# Side-chain replacements in a minibinder against a pyridoxamine 5'-phosphate oxidase family protein

The target is a pyridoxamine 5'-phosphate oxidase family protein from Lactococcus laudensis, or possibly one domain of it.

Target sequence: MSDYTESLKLMTELFGKDCEMALATAKGNVPTVRYVDTYYQDSRFYIVTDENSQKAKDILTNPHVALAIRACRFTGIAINIGHPLDASNQMIRETLIKAFEPWYFAHNDETNSQMCFIKIEVNNGIFGKEGSNNAYKVDFKNKIAEIVPAYA

Starting binder sequence: VDFDNATPEEKVEIVQERIKEAKAAFSEGAEISDETLAELRQMVEDTGNEDAGRILRSALRDMQ

Folding the sequences together gives this model.
Amino acid sequence: MSDYTESLKLMTELFGKDCEMALATAKGNVPTVRYVDTYYQDSRFYIVTDENSQKAKDILTNPHVALAIRACRFTGIAINIGHPLDASNQMIRETLIKAFEPWYFAHNDETNSQMCFIKIEVNNGIFGKEGSNNAYKVDFKNKIAEIVPAYA
Amino acid sequence: VDFDNATPEEKVEIVQERIKEAKAAFSEGAEISDETLAELRQMVEDTGNEDAGRILRSALRDMQ
Repeated sequence: MSDYTESLKLMTELFGKDCEMALATAKGNVPTVRYVDTYYQDSRFYIVTDENSQKAKDILTNPHVALAIRACRFTGIAINIGHPLDASNQMIRETLIKAFEPWYFAHNDETNSQMCFIKIEVNNGIFGKEGSNNAYKVDFKNKIAEIVPAYA
Repeated sequence: VDFDNATPEEKVEIVQERIKEAKAAFSEGAEISDETLAELRQMVEDTGNEDAGRILRSALRDMQ
């Protein structure tokens, strides 16, 4: 099994659940950062939010984003993929409802037209198991993985 | 009852209602100041309730 294939299995293990991550977005040259709840699947991170938020506004004109959690960090391209009840979102909505129990319905109202999903296509990442001396450095676009020291 | 004198359960209810009102206004286009977000975040922590806090922190993130 290739290092790339192993790295994808690790991504699912680490981030295929509700995670709290720092998300950096930018308006032009001015970045802002905040915590978000993410779910990872198939080289993408998903977020549930409001279109009026700064993070959602920023990605309309600058889709380049970064995510971080402890020593793990990622870059990617963020896209507002629309409302949870849009037909194209049926499958991902079911996934996110399960992943984000109990808060998905505890504070979200799907009749709110400003509710949206943000999809982040991952470009690059550095990640590893907690306590490991090694991490993967991955180019997701080109499907290249290398093993690096955990604190590189 | 005011927040500082509320029971732990009442504190959760008070902050839940304030965040619900803030989110509804925010979704309708109201701005929310950094100062207001900081106050609501502090109230969430002051509830001392880990499970409610997780939900309420998630709710606040929709406005950032």

All structures and binding changes described here are computational predictions, not experimental observations.

## Round 1: S58F

Versus the starting template, S58F is predicted to bind worse. Ser58, in binder helix 3, hydrogen bonds to target Asp37 and His107 and lies against Trp103. Phenylalanine contacts both target rings and bonds to His107 through its backbone, but has no hydroxyl for Asp37. Its bulk may also disturb its neighbours, since binder Arg54 loses its salt bridges to target Asp18 and Asp37, and binder Ile55 leaves target Pro102.

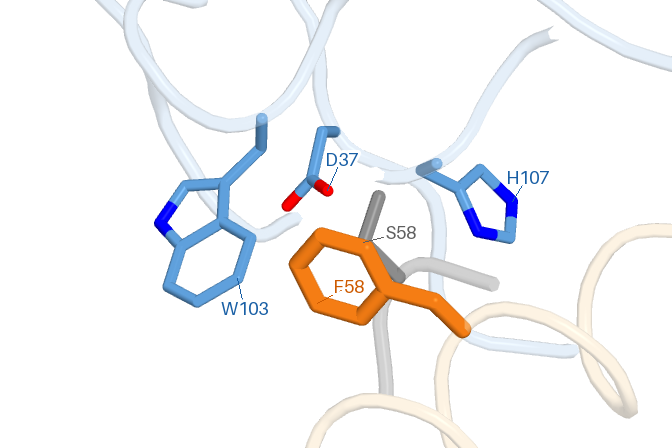
S58F with target Asp37, Trp103 and His107; in close-ups the old side chain is gray, the new one orange and the target's residues blue. Here and below, any dashes link polar atoms that lie close in one sampled model; the text goes by what most predictions agree on, which may be fewer bonds.

## Round 2: S27I

S27I ranks as a large loss in predicted binding. Ser27, in binder helix 1, hydrogen bonds to target Asp50 and Asn112, and through its backbone to Asn52. Isoleucine merely rests against Asn112, while binder Phe26 loses its backbone bond to target Asn52 and its contact with Ser53. A purely hydrocarbon side chain seems ill suited to this polar patch.

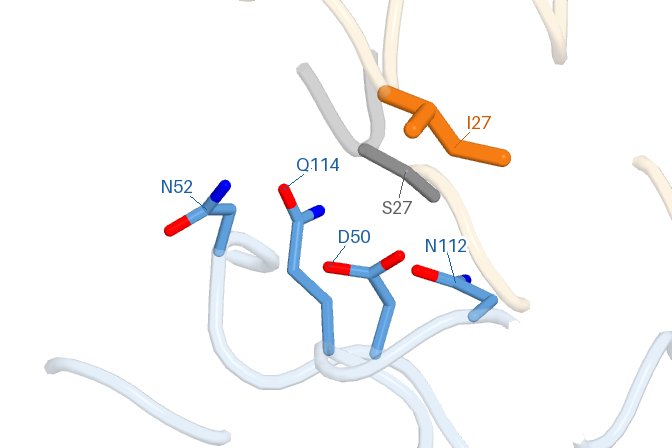
S27I with target Asp50, Asn52, Asn112 and Gln114.

## Round 3: F26D

If F26D is made, binding is expected to be far poorer. Phe26, in binder helix 1, covers target Asp50, Asn52 and Ser53. The variant cannot be placed reliably on the target, so its contacts are unknown. Plausibly, aspartate both removes a broad packing surface and brings a negative charge close to Asp50.

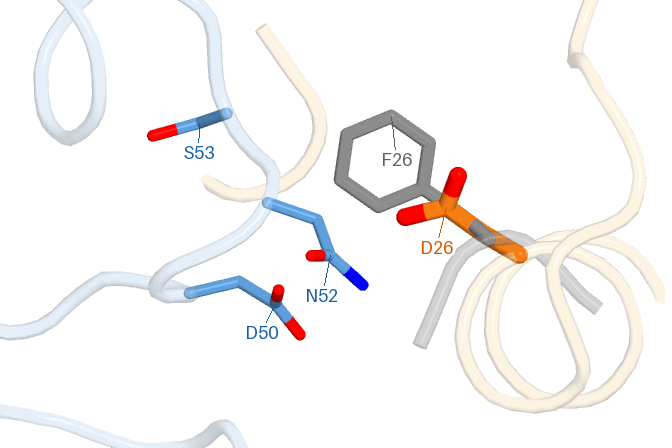
F26D with target Asp50, Asn52 and Ser53.

## Round 4: R61H/D62F

R61H/D62F appears highly detrimental to predicted binding. In helix 3 of the template, Arg61 lies along target Glu20, Tyr35 and Val36 and forms salt bridges with Glu20 and Asp37, while Asp62 touches target Thr49. Histidine is shorter than arginine and mostly uncharged, and phenylalanine is bulkier than aspartate. No dependable bound arrangement emerges, and this round cannot apportion the loss between the replacements.

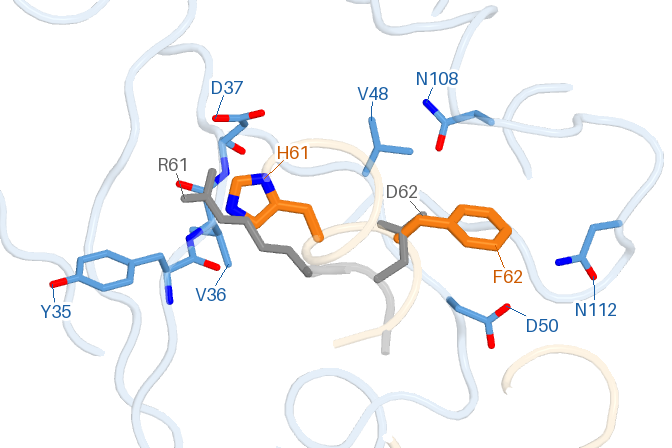
R61H/D62F with target Tyr35, Val36, Asp37, Val48, Asp50, Asn108 and Asn112.

## Round 5: I55F

For I55F, the predicted verdict is an impaired binder. Ile55, in binder helix 3, sits against target Pro102, Trp103 and Ala106. Phenylalanine retains Trp103 and Ala106 but exchanges Pro102 for His107. Binder Lys23 and Ala59 each lose a hydrogen bond to that histidine, suggesting that the larger ring intrudes on a well-arranged neighbouring site.

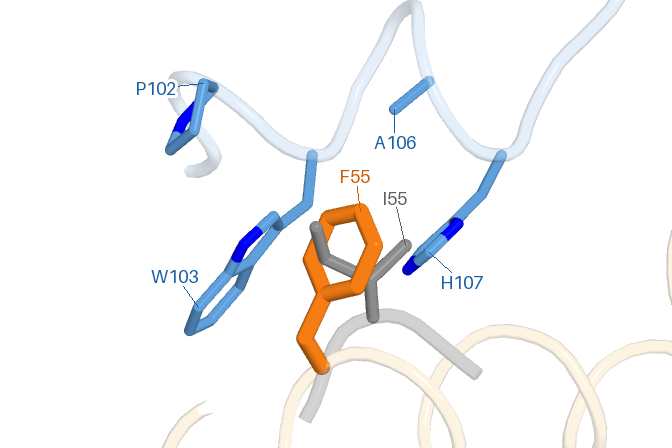
I55F with target Pro102, Trp103, Ala106 and His107.

## Round 6: S58R/D62R

Versus the template, S58R/D62R is computed to bind worse. Binder Arg58 trades the serine's hydrogen bonds for salt bridges with target Asp18 and Asp37. Binder Arg62 reaches beyond target Thr49 to Asp37, Trp103 and Asn108. However, binder Arg54 loses its own bridges to Asp18 and Asp37, and binder Ile55 leaves target Pro102. The new arginines may simply compete for carboxylates that already have a partner, although neither is tested alone.

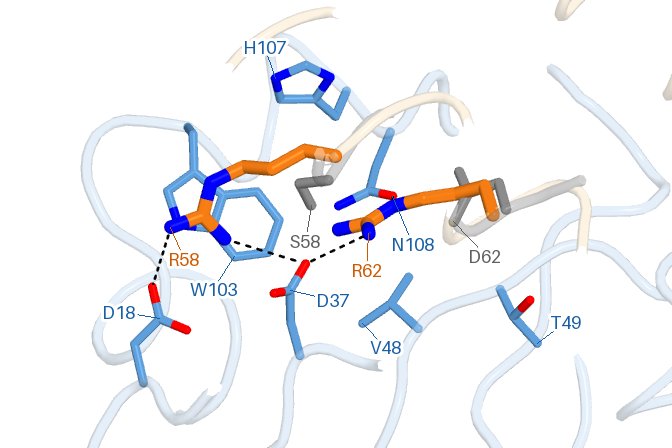
S58R/D62R with target Asp18, Asp37, Val48, Thr49, Trp103, His107 and Asn108.

## Round 7: S27T

S27T ranks as roughly neutral for predicted binding, and the template keeps serine. Threonine preserves the hydrogen bond to target Asp50 and the backbone bond to Asn52, and lies against Asn112 and Gln114 without bonding to them. Binder Gln16 and Lys20 gain contacts with target residues 105 to 107, while binder Ile55 leaves Pro102. Since threonine is tolerated and isoleucine is not, a hydroxyl directed at Asp50 is probably what matters.

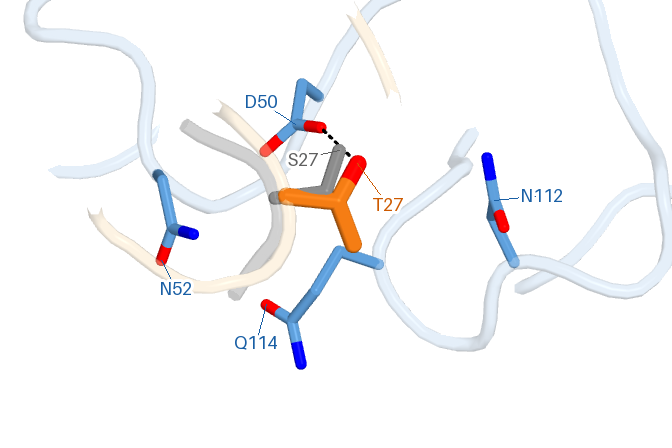
S27T with target Asp50, Asn52, Asn112 and Gln114.

## Round 8: I55K

With I55K, the predicted binding is far poorer. The new lysine forms salt bridges with target Asp18 and Asp37, retaining Trp103 but abandoning Pro102 and Ala106. Binder Arg54 loses its bridge to Asp18 and binder Ser58 its contact with Trp103. Helix 1 picks up some contacts around target His107 and Asn108, though its Lys23 loses a hydrogen bond to the histidine. Together with I55F, this suggests that position 55 is best filled by a compact hydrophobic residue.

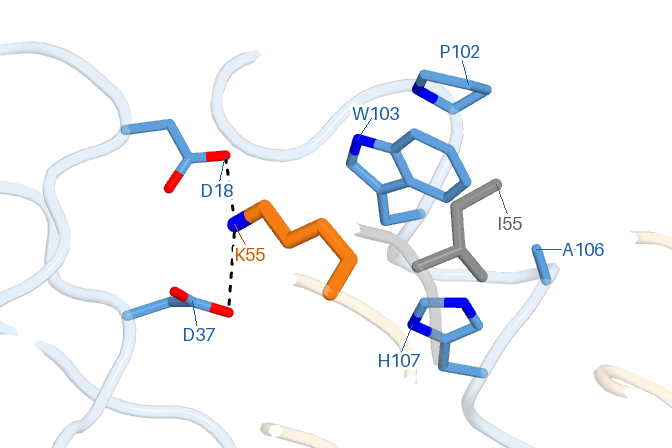
I55K with target Asp18, Asp37, Pro102, Trp103, Ala106 and His107.

## Round 9: K20R

K20R appears beneficial to predicted binding and becomes the new template. Lys20, in binder helix 1, has no persistent contact with the target. Arginine hydrogen bonds to the backbone of target Ala106 and rests against His107. Its longer reach and flat guanidinium group probably let it engage the edge of this target helix without displacing other contacts.

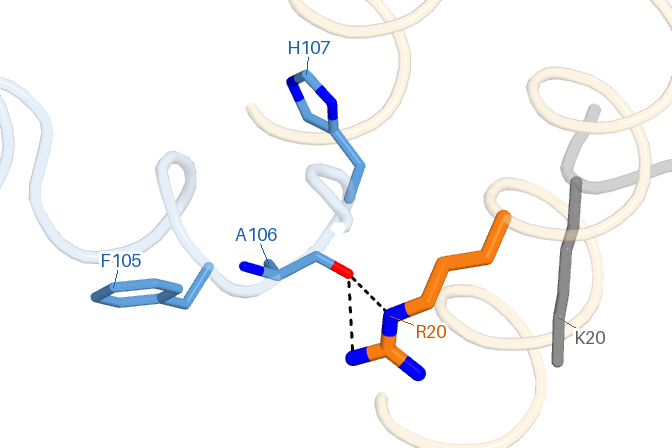
K20R with target Phe105, Ala106 and His107.

## Round 10: D51E/S58N

For D51E/S58N, the computed verdict is a severely impaired binder. Asp51, in binder helix 3, only grazes target Pro102, and glutamate finds no lasting partner. Binder Asn58 still hydrogen bonds to target Asp37 but gives up the serine's contacts with Trp103 and His107. Binder Ile55, Ala59 and Arg61 also lose contacts, with target Ala106, His107 and Val36 respectively. The changes point toward position 58, though the paired replacement leaves this unproven.

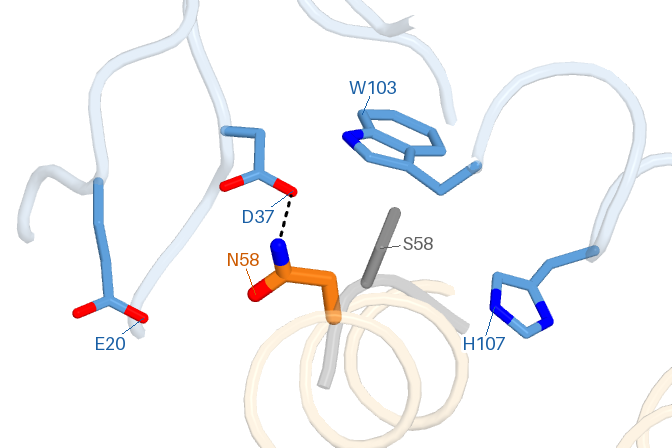
S58N with target Glu20, Asp37, Trp103 and His107.

## Round 11: Q64M

Versus the template, Q64M is predicted to bind far worse. Gln64, the binder's last residue, lies against target Arg34 and forms backbone-to-backbone hydrogen bonds with target Gln54 and Lys55. The variant has no well-defined position on the target. Methionine could in principle make the same backbone bonds, so the contacts do not readily explain the loss.

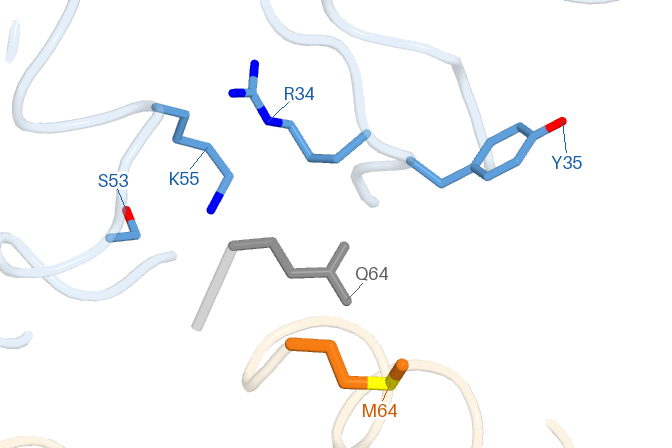
Q64M, laid onto the earlier design's pose, with target Arg34, Tyr35, Ser53 and Lys55.

## Round 12: R20W

R20W ranks as a major loss in predicted binding. It removes the binder arginine that bonds to the backbone of target Ala106 and leans on His107, and the resulting complex is too uncertain to interpret. Lysine is tolerated here without steady contacts, so lost contacts alone are an unlikely cause. The rigid bulk of tryptophan, or the missing positive charge, may be responsible.

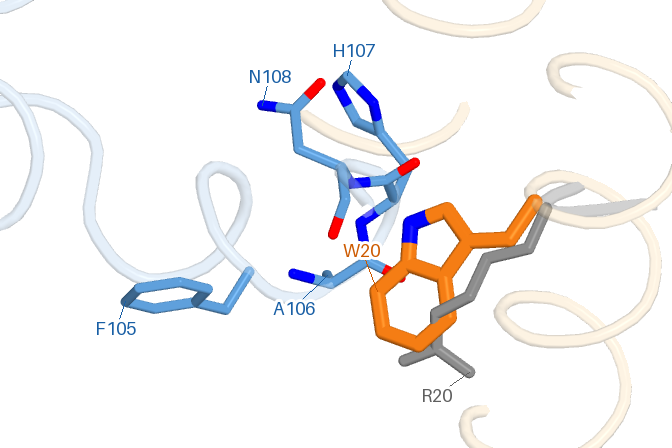
R20W, laid onto the earlier design's pose, with target Phe105, Ala106, His107 and Asn108.

## Round 13: M63Y

If M63Y is made, binding is expected to be much poorer. Met63, at the end of binder helix 3, only brushes target Ser53, and the tyrosine variant yields no trustworthy model of the complex. So slight a contact does not account for the result. One possibility is that the ring disturbs the binder's own packing near its C terminus.

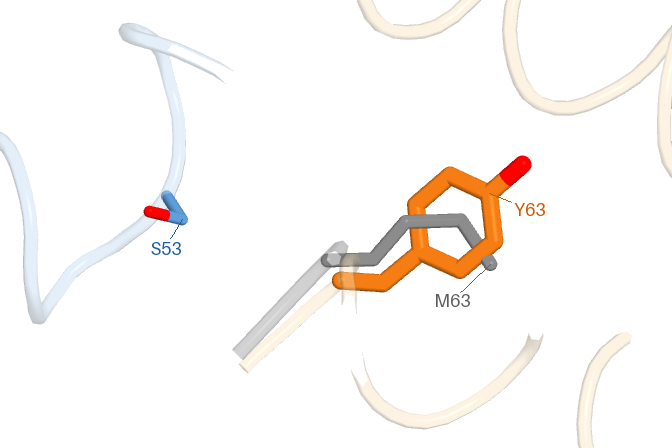
M63Y with target Ser53.

## Round 14: R61H

R61H appears strongly detrimental to predicted binding, and again no reliable placement is found. Histidine probably cannot span the surface that binder Arg61 covers, from target Tyr35 and Val36 to the carboxylates of Glu20 and Asp37. This replacement alone could therefore account for the loss in round 4, which consequently says little about D62F.

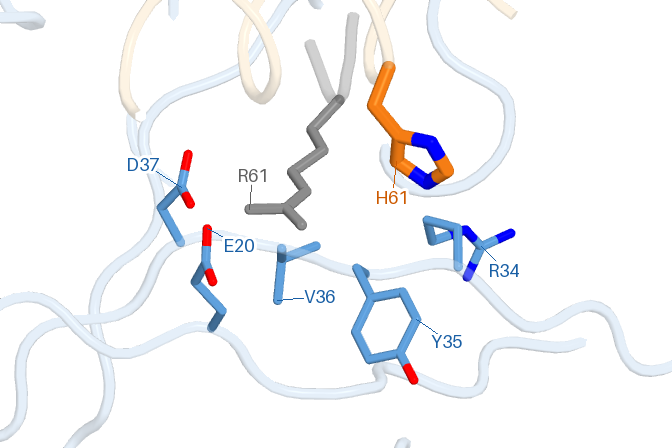
R61H, laid onto the earlier design's pose, with target Glu20, Arg34, Tyr35, Val36 and Asp37.

## Round 15: K23Y

For K23Y, the predicted verdict is a greatly impaired binder. Lys23, in binder helix 1, lies against target His107 and hydrogen bonds to its backbone, its side chain and neighbouring Asn108. The variant's binding mode is unresolved. A slender, flexible chain tipped with an amine can serve several acceptors at once, which a rigid phenol ring is unlikely to do.

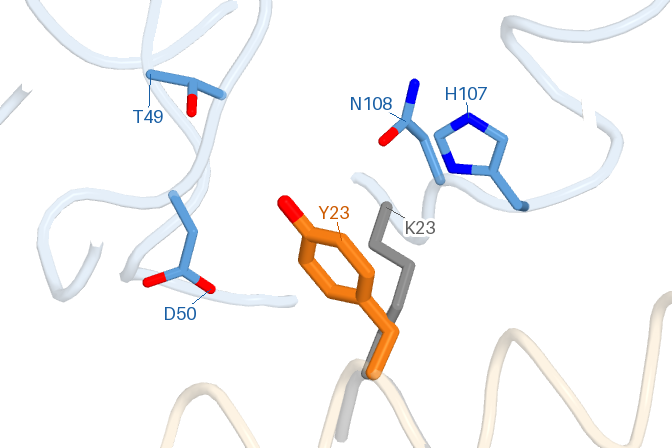
K23Y, laid onto the earlier design's pose, with target Thr49, Asp50, His107 and Asn108.

## Round 16: R61Y

Versus the template, R61Y is predicted to bind better, and it is carried forward alongside K20R. The arginine's salt bridges to target Glu20 and Asp37 disappear. Tyrosine instead hydrogen bonds to Glu20, lies across Glu20, Tyr35, Val36 and Asp37, and keeps the backbone bond to target Lys55. Positive charge thus seems dispensable here, provided that the side chain covers the target's strand surface and reaches Glu20 with a hydrogen-bond donor.

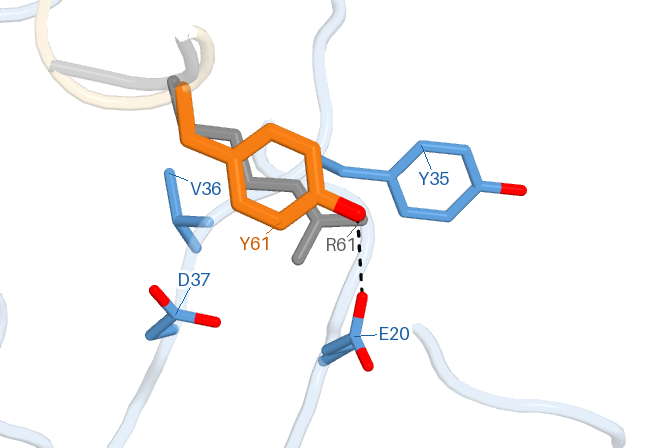
R61Y with target Glu20, Tyr35, Val36 and Asp37.

## Round 17: S58A/M63W

S58A/M63W ranks as a large loss in predicted binding. Binder Ala58 still touches target Trp103 and His107 but cannot make the serine's hydrogen bonds to Asp37 and His107, and binder Ala59 loses its backbone bond to His107. Binder Trp63, like methionine, makes only glancing contact with target Ser53. Either replacement could be responsible, given the earlier losses on removing the hydroxyl at 58 and on placing a ring at 63.

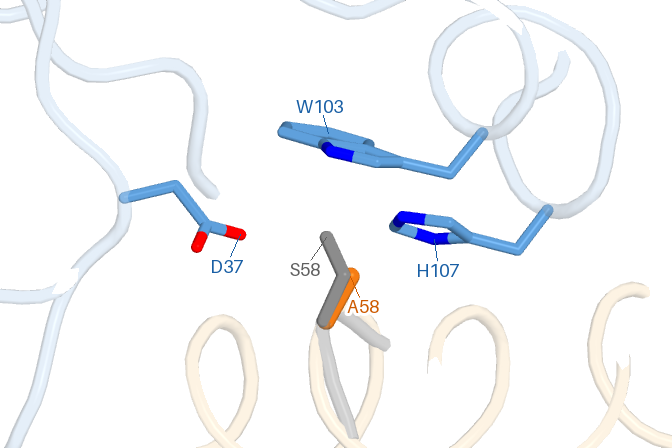
S58A with target Asp37, Trp103 and His107.

## Round 18: Y61V

With Y61V, the computed binding is far poorer. Valine touches target Arg34 and Tyr35 and keeps the backbone bond to Lys55, but loses the tyrosine's contacts with Glu20, Val36 and Asp37. Binder Gln16, Arg20 and Lys23 also lose contacts around target Ala106 and His107. As with histidine, the side chain seems too short for a site that arginine and tyrosine both fill.

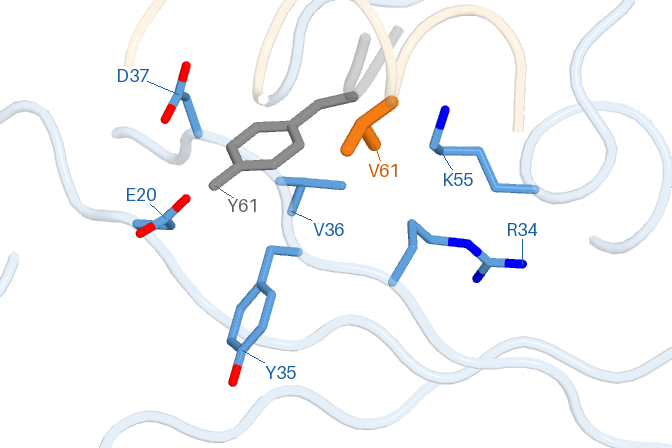
Y61V with target Glu20, Arg34, Tyr35, Val36, Asp37 and Lys55.

## Round 19: E28Q/D62F

E28Q/D62F appears beneficial to predicted binding, and both replacements enter the template. Position 28, in binder helix 1, only skims target Asn52 before and after. Binder Asp62 contacts just Thr49, whereas Phe62 nestles among target Val48, Thr49, Trp103, His107 and Asn108. Binder Ile55 regains target Pro102, although Gln16 and Arg20 lose their contacts around Ala106 and His107. Filling this partly aromatic pocket is a plausible source of the gain, but neither replacement is isolated, and both remove a negative charge facing an acidic target.

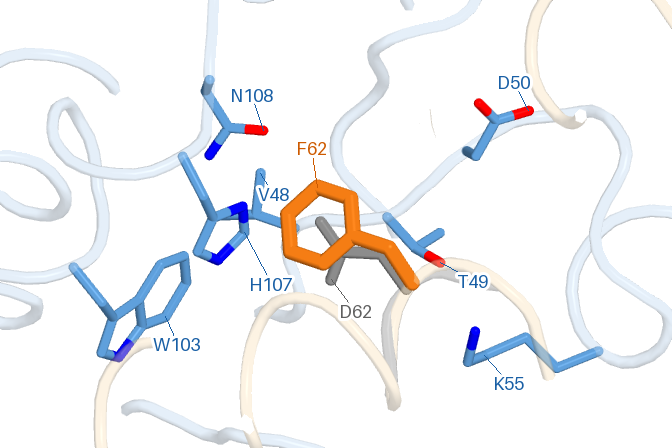
D62F with target Val48, Thr49, Asp50, Lys55, Trp103, His107 and Asn108.

## The final design

The best design overall carries K20R/E28Q/R61Y/D62F. It is predicted to bind far better than the starting design, and its interface is modelled with confidence.

Final binder sequence: VDFDNATPEEKVEIVQERIREAKAAFSQGAEISDETLAELRQMVEDTGNEDAGRILRSALYFMQ

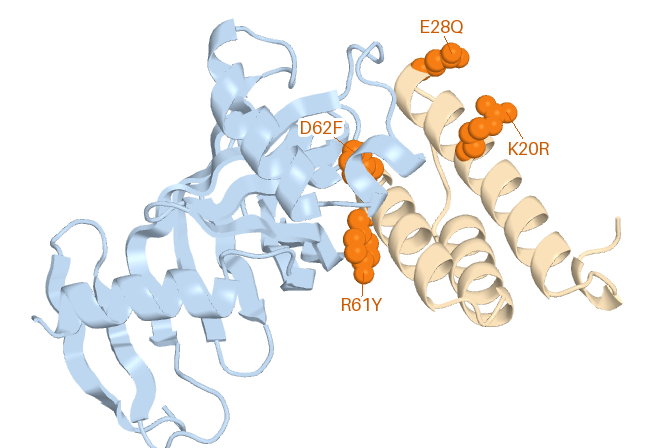
The whole final complex, with the target in pale blue, the binder in pale orange and the side chains that differ from the start as orange spheres.

## What the target wants from a binder

The predictions favor a helix 3 that matches both the acidic and the aromatic parts of the site. Binder Arg54 pairs with target Asp18, Glu20 and Asp37, and Arg57 with Glu20. Position 55 suits a compact hydrophobic side chain against target Pro102, Trp103 and Ala106, and position 58 a small hydroxyl between target Asp37 and His107. Position 61 needs reach and a donor for target Glu20, with tyrosine preferred to arginine. Phenylalanine at 62 fills the space beside target Val48 and Trp103, though its gain is seen only together with Gln28. The terminal Gln64, against target Arg34, is best retained.

In helix 1, the predictions favor Lys23 against target His107 and Asn108, Phe26 over target Asp50, Asn52 and Ser53, and serine or threonine at 27 for Asp50. Arginine is preferred at 20, although its contacts do not persist in the final model.

The computed results argue against aromatic rings at binder positions 20, 23, 55, 58 and 63, aspartate at 26, loss of the hydroxyl at 27 or 58, and short side chains at 61. They also discourage extra positive residues aimed at target Asp18 and Asp37, where the new salt bridges come at the expense of those Arg54 already makes.